Designing a minibinder for a CarD-like/TRCF RNAP-interacting domain-containing protein from Enterobacterales

Target sequence: MVYIVSVRQKILLTGTCWYELAGLWHLLSAQGHNVYRVPLGYTSVREDRDLVIVALSAEPVAGWGRHLPRIRELRAEMSGEMLVLVPERLEMLKVLRNICPVYSGCMPLSNLERTIRMVLNRKTARTGKFRLTSGQRQALKRLSERGRDHPLNLKQSERGLYWHYARLAENVGVRDFRMLLMTGLDREIHKMEDRQYGQ

Starting binder sequence: LKEHVRSLLMAMGVDNASIIAIFVGIIKSEEDLRKAIPIARKYRKRYREAGDDEKEKDEVAKEFVEEFERVILGRS

The predicted pose of the binder on its target:
Amino acid sequence: MVYIVSVRQKILLTGTCWYELAGLWHLLSAQGHNVYRVPLGYTSVREDRDLVIVALSAEPVAGWGRHLPRIRELRAEMSGEMLVLVPERLEMLKVLRNICPVYSGCMPLSNLERTIRMVLNRKTARTGKFRLTSGQRQALKRLSERGRDHPLNLKQSERGLYWHYARLAENVGVRDFRMLLMTGLDREIHKMEDRQYGQ
Amino acid sequence: LKEHVRSLLMAMGVDNASIIAIFVGIIKSEEDLRKAIPIARKYRKRYREAGDDEKEKDEVAKEFVEEFERVILGRS
Repeated sequence: MVYIVSVRQKILLTGTCWYELAGLWHLLSAQGHNVYRVPLGYTSVREDRDLVIVALSAEPVAGWGRHLPRIRELRAEMSGEMLVLVPERLEMLKVLRNICPVYSGCMPLSNLERTIRMVLNRKTARTGKFRLTSGQRQALKRLSERGRDHPLNLKQSERGLYWHYARLAENVGVRDFRMLLMTGLDREIHKMEDRQYGQ
Repeated sequence: LKEHVRSLLMAMGVDNASIIAIFVGIIKSEEDLRKAIPIARKYRKRYREAGDDEKEKDEVAKEFVEEFERVILGRS
């Protein structure tokens, strides 16, 4: 005999897409969890929560990086588990390794249920931290100095920067340098590094 | 019937197949799918009438989800 041990959890479900929030709310409520659903702009983690789910799978990949500051603010306000759901094209995102597990919301429902259960049971291992090498920090700084109008306009003498840009994209967990720029993750990571080292 | 509901959701700007699958997947019966179609058509009309008004489009999505949950899933 196999049965699911139902532990009632307090889940805060927040995000930007009414359809995604509704689907997840019903999925998790059917499992007996106490789910509070609120749009991302109104979210406050003043009450103890076992899990906060930030559902951003419907967000455009273009400009997706703009959500990083809010995710970091939510992490700082809470002590429970956190899960961020991303578009399929960002499923390998590594920039949040210091903060929470990241999964695509674009998986079969049974896999999504299992994933959420694993997060609630703390069975998702932490796999190191997100850190930039000195070369990657230099590449990011040079990128911010050149402006976004000509991100791929490198002179032949600057071909070494292509290698660093490719490594930066890989470290961030996006497909390539073009996607890094399209998401705006380069800009948001630069802001984060600038505050830490440049004041 | 599921395909028809998916088509109506796509017409209302839901172009992420996984989000469509999650939302449609909470419907447990063919009867509920049949009830969903006229509701979705009503909100598709409002969505089209909104044109480029993103605030109205968001309100359409909110109200559709609320009516769907109330009528089809028995939630309030």

Every structure here is computed rather than measured, and each effect on binding is a prediction drawn from the modelled interface.

1. Binder G13 sits in a loop and makes no lasting contact with the target. Can you tell me whether G13I affects binding? It seems to: predicted binding weakens greatly. The binder can no longer be placed reliably on the target. Glycine allows backbone angles that isoleucine resists, so the replacement may strain the loop.

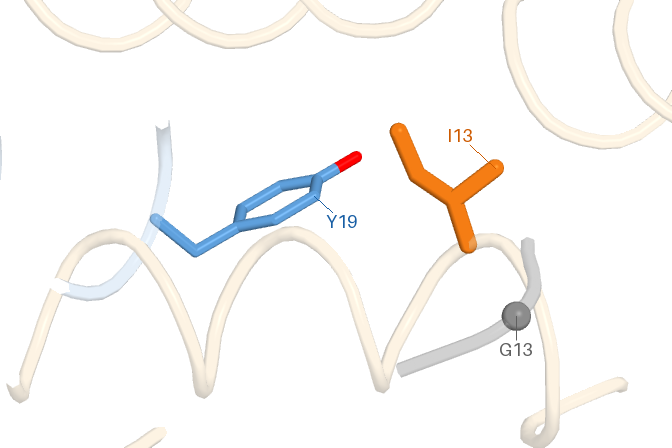
G13I overlaid on the earlier pose near target Y19, with the old side chain in gray, the new one in orange and target residues in blue. Here and below, any dashes link polar atoms that lie close in one sampled model; the description keeps to bonds found in a majority of the models.

2. Binder E69, in helix 4, hydrogen-bonds to target H26 and forms a salt bridge with target R37. Should I expect E69W to boost binding? No, expect a steep decline. No dependable bound arrangement emerges. Tryptophan is bulky and uncharged, and probably cannot stand in for a carboxylate beside these polar residues.

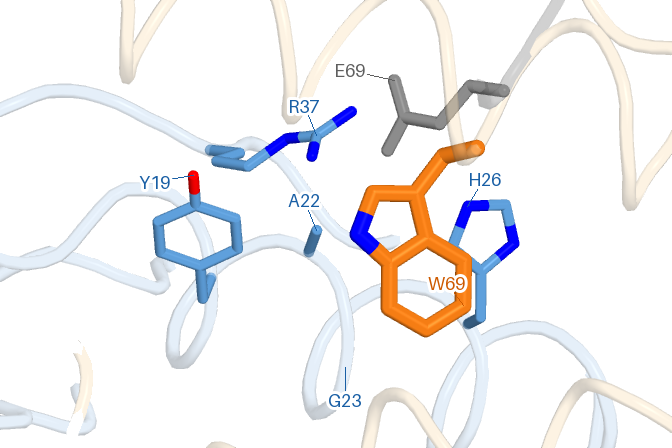
E69W overlaid on the earlier pose, with target A22, H26 and R37.

3. Binder I22, in helix 2, rests against target G23 and L109. With I22E, does the binder become less sticky toward the target? Yes, it is predicted to be less sticky. Glutamate keeps those neighbors and reaches target L24, but partly burying a charge on this nonpolar patch is likely to be costly.

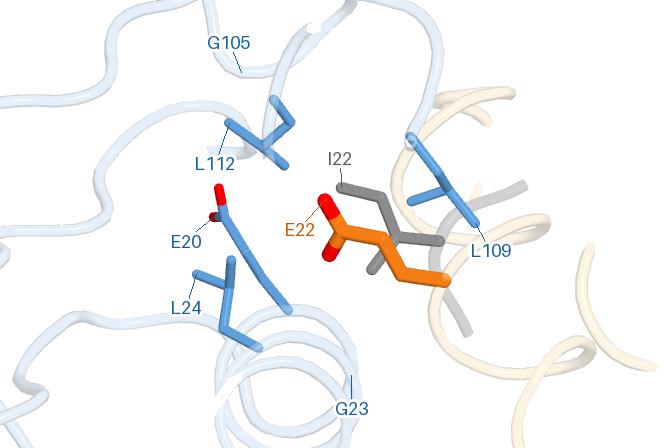
I22E with target G23, L24 and L109.

4. Binder I19, also in helix 2, nestles among target C17, Y19, E20 and A58. Does I19Y improve recognition of the target? No, predicted recognition is much worse. The new tyrosine finds no stable contact, and binder L9 loses touch with target Y19. The ring may be too large for the space that isoleucine fills.

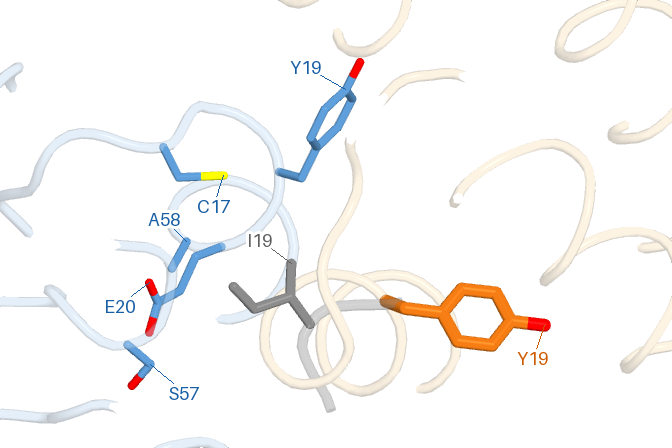
I19Y with target C17, Y19, E20 and A58.

5. Binder R75, in the terminal loop, only grazes target W25 and H26. Is R75T harmful or helpful? Neither, according to the prediction. Threonine just brushes H26, which suggests that the arginine's length and charge matter little at this edge. R75 stays.

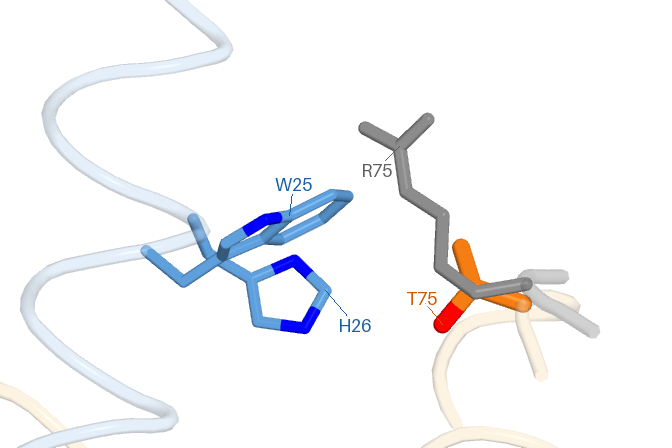
R75T with target W25 and H26.

6. Would I19H, replacing the binder isoleucine that lies against target C17, Y19, E20 and A58, outcompete the running best? No, it is expected to lose. Histidine touches target E20, S57 and A58 but gives up C17 and Y19. A flat, polar ring seems a poorer fit than a branched hydrocarbon, though it costs less than tyrosine.

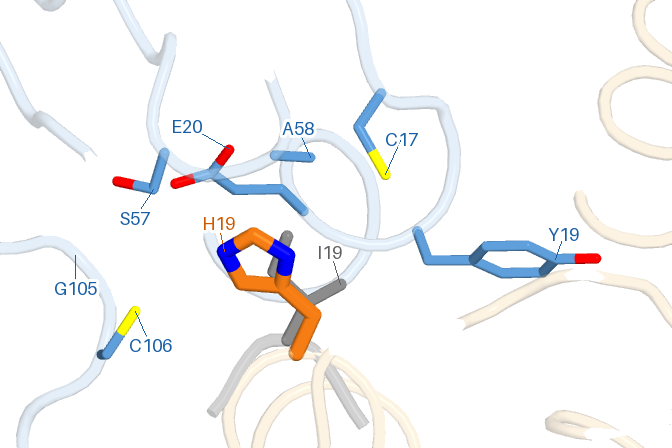
I19H with target C17, Y19, E20, S57 and A58.

7. Binder L73, late in helix 4, leans on target H26. Can you tell me whether L73V affects binding? It seems to: predicted binding improves. Valine keeps the H26 contact, while binder I19 gains target S57 and binder I26 gains target A22. The shorter side chain may let helix 2 settle closer. L73V becomes the running best.

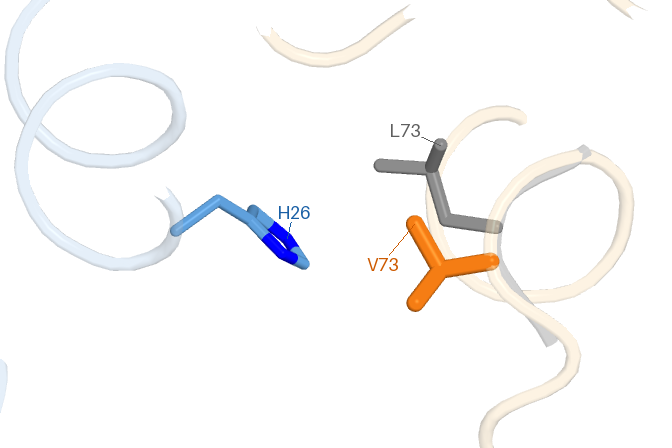
L73V with target H26.

8. Binder N16, in the loop before helix 2, hydrogen-bonds to the backbone of target S57. Should I expect N16Q to boost binding? No, expect essentially no change. The longer amide bonds to the backbone of target A58 instead, apparently an even trade. N16 stays.

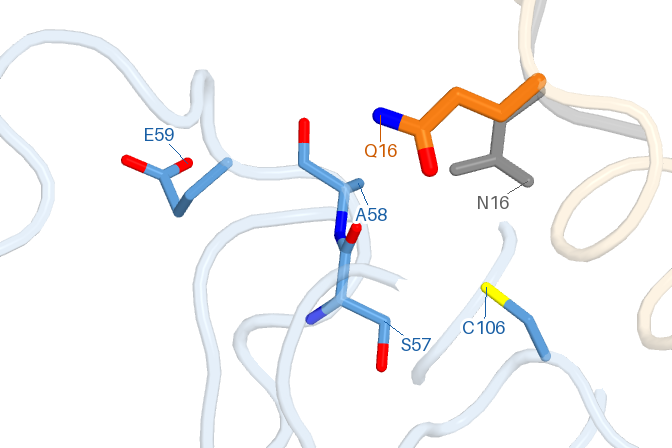
N16Q with target S57 and A58.

9. Binder F64, in helix 4, lies against target Y19. With F64L, does the binder become less sticky? Yes, it is predicted to be far less sticky. The model cannot settle on a bound position. Leucine is still hydrophobic, so the ring's size and shape probably matter, either for meeting Y19 or for supporting the binder's fold.

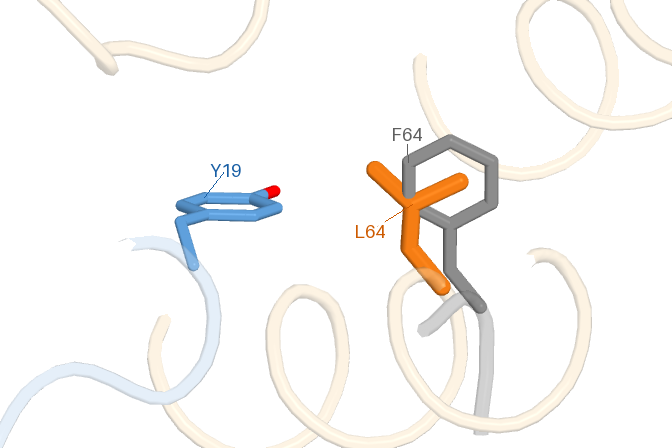
F64L with target Y19.

10. In the running best, binder I19 touches target Y19, E20, S57 and A58. Does I19S improve recognition? No, predicted recognition worsens sharply. Serine only skims target C17, Y19, E20 and A58, and a new contact between binder N16 and target A58 does not compensate. Alongside the tyrosine and histidine results, this suggests a site that needs medium-sized nonpolar bulk.

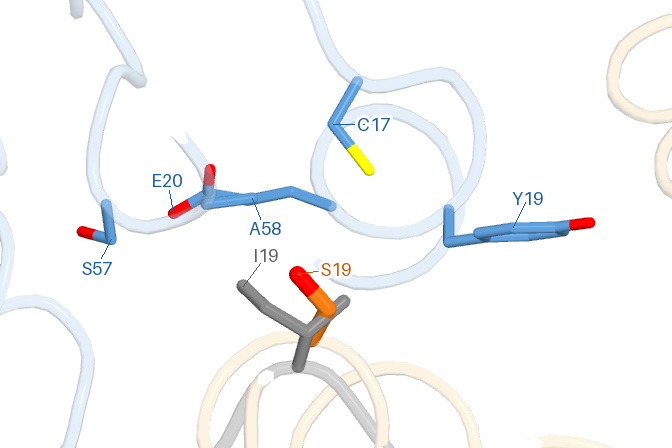
I19S with target C17, Y19, E20 and A58.

11. Binder A61, in helix 4, sits against target Y19. Is A61I harmful or helpful? Very harmful, the prediction suggests. The complex has no trustworthy arrangement from which to read contacts. Alanine probably permits a close approach that the larger, branched isoleucine obstructs.

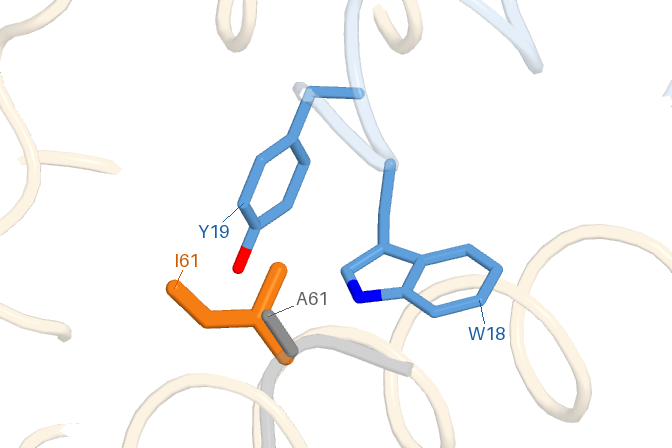
A61I overlaid on the earlier pose, with target W18 and Y19.

12. Binder S18, early in helix 2, touches target C106. Would S18V outcompete the running best? No, it is expected to lose by a wide margin. Valine touches target C106 and M107, and binder V65 gains target A22, but the contacts that came with L73V disappear. A branched side chain without a hydroxyl may sit poorly against this target loop and displace the helix.

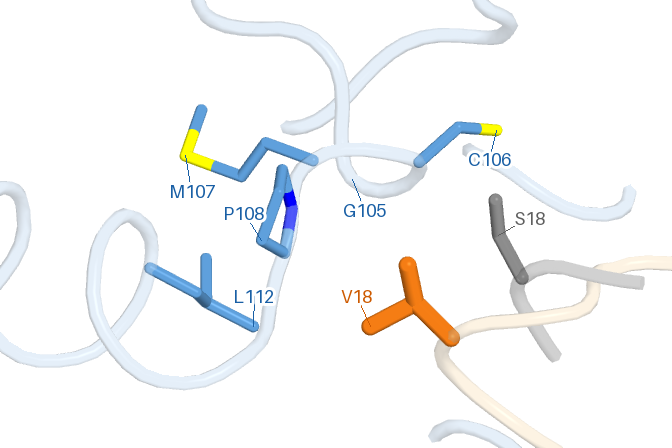
S18V with target C106 and M107.

13. Binder V65, in helix 4, meets target W18 and Y19. Can you tell me whether V65M affects binding? It seems to: predicted binding weakens. Methionine keeps Y19 but trades W18 for target A22. Binder N16 gains a hydrogen bond to the backbone of target G105, and binder S18 bonds to that of target M107 and L109. However, S18 leaves target C106, and binder I19 leaves target S57 and A58. The longer side chain may disturb the fit more than the new bonds repay.

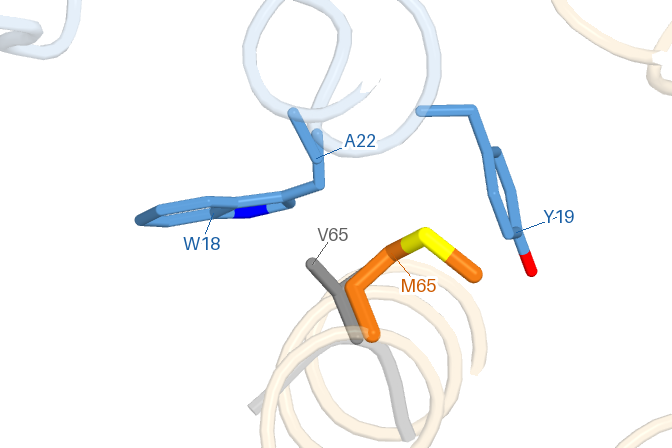
V65M with target W18, Y19 and A22.

14. Binder A17, at the start of helix 2, has no regular contact with the target. Should I expect A17P to boost binding? Yes, a boost is predicted. Proline also stays clear of the target, but binder N16 now bonds to the backbone of target G105 and touches C106, while binder S18 bonds to the backbone of target M107. Binder L9, S18 and I19 lose target Y19, C106 and S57, respectively. Proline suits a helix's first turn and may steady its neighbors, since similar bonds alone did not rescue V65M. The running best is now A17P/L73V.

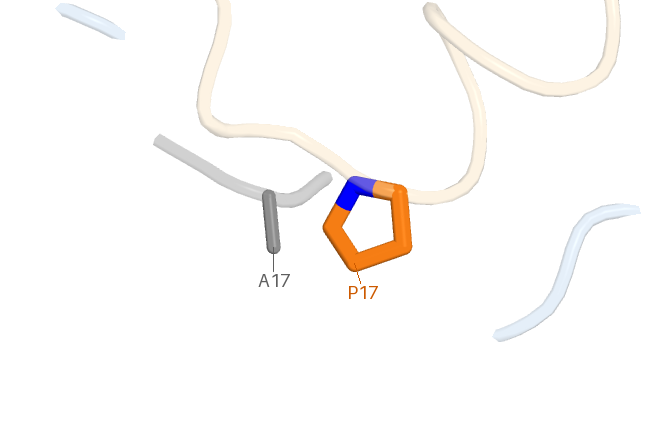
A17P, with no target residue close enough to be drawn.

15. Binder G13 still makes no lasting target contact in its loop. With G13I added to A17P/L73V, does the binder become less sticky? Yes, it is predicted to be less sticky, though the drop is smaller than before. Isoleucine reaches target Y19 and binder R75 meets target W25, but binder V14 loses Y19 and binder N16 loses target G105 and C106. Both attempts are consistent with a loop that needs glycine to hold its shape.

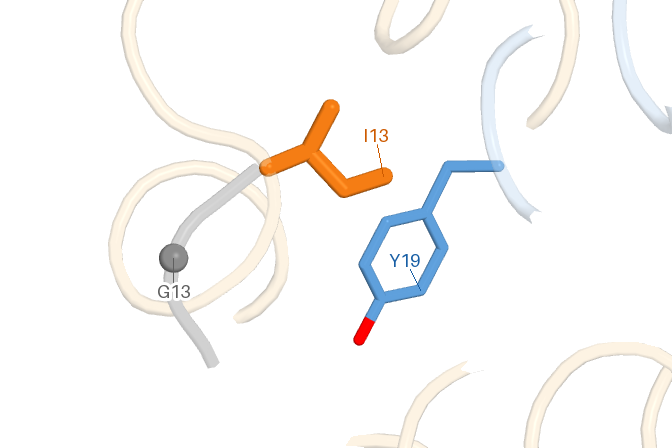
G13I with target Y19.

16. Binder E49, in helix 3, has no persistent partner on the target. Does E49A improve recognition? No, predicted recognition is about the same. Alanine makes no steady contact either, so the position is probably too remote to matter. E49 stays.

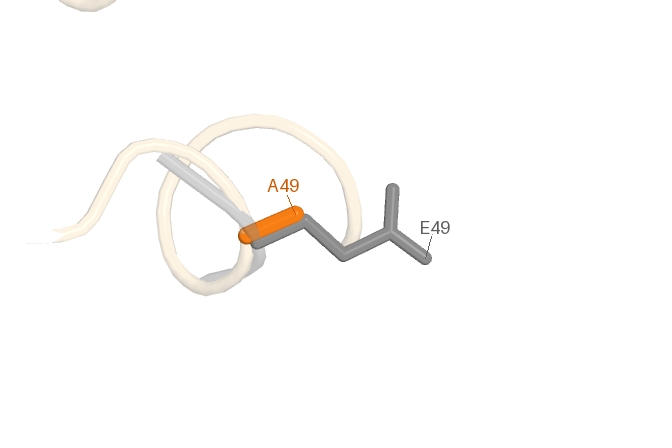
E49A, with no target residue close enough to be drawn.

17. Binder E69 rests on and hydrogen-bonds to target H26, and pairs with target R37. Is E69K harmful or helpful? Strongly harmful, by prediction. The binder shifts on the target, and lysine touches target W25 while bringing a positive charge close to R37. Repulsion probably adds to the loss of the glutamate's bonds, which tryptophan could not supply either.

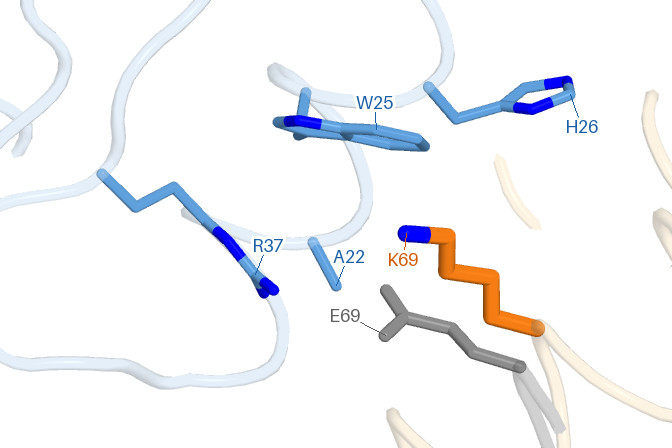
E69K with target W25, H26 and R37.

The best design overall is A17P/L73V, which has a confidently modelled interface and is predicted to bind better than the starting design.

Its sequence is: LKEHVRSLLMAMGVDNPSIIAIFVGIIKSEEDLRKAIPIARKYRKRYREAGDDEKEKDEVAKEFVEEFERVIVGRS

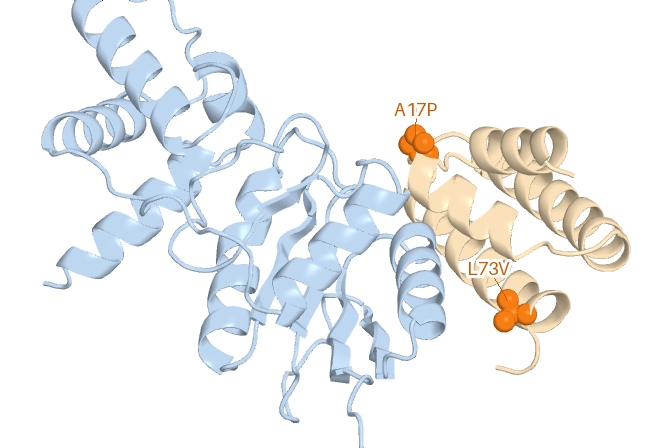
The whole final complex, with the target in pale blue, the binder in pale orange and the side chains changed by A17P/L73V as orange spheres.

For this target, the predictions favor a closely fitted nonpolar surface around target W18 and Y19. Binder V14, I19, F23, A61, F64 and V65 surround Y19, while A61, K62 and V65 touch W18 and D58 hydrogen-bonds to it. Among the side chains tried, the preference is for branched, medium-sized isoleucine at binder position 19, small alanine at 61, aromatic phenylalanine at 64 and compact valine at 65. Binder position 22 favors a hydrophobic residue against target G23, L27 and L109.

Around that surface, the predictions favor glutamate at binder position 69 for target H26 and R37, with valine at 73 beside H26. They also favor an amide at 16 and serine at 18 to bond with the target's backbone between G105 and L109, supported by glycine at 13 and proline at 17. Binder positions 49 and 75 appear tolerant. The replacements to avoid, by these predictions, are those that add bulk at 13, 18, 61 or 65, put a ring or a small polar group at 19, introduce a negative charge at 22, remove the ring at 64 or remove the acid at 69.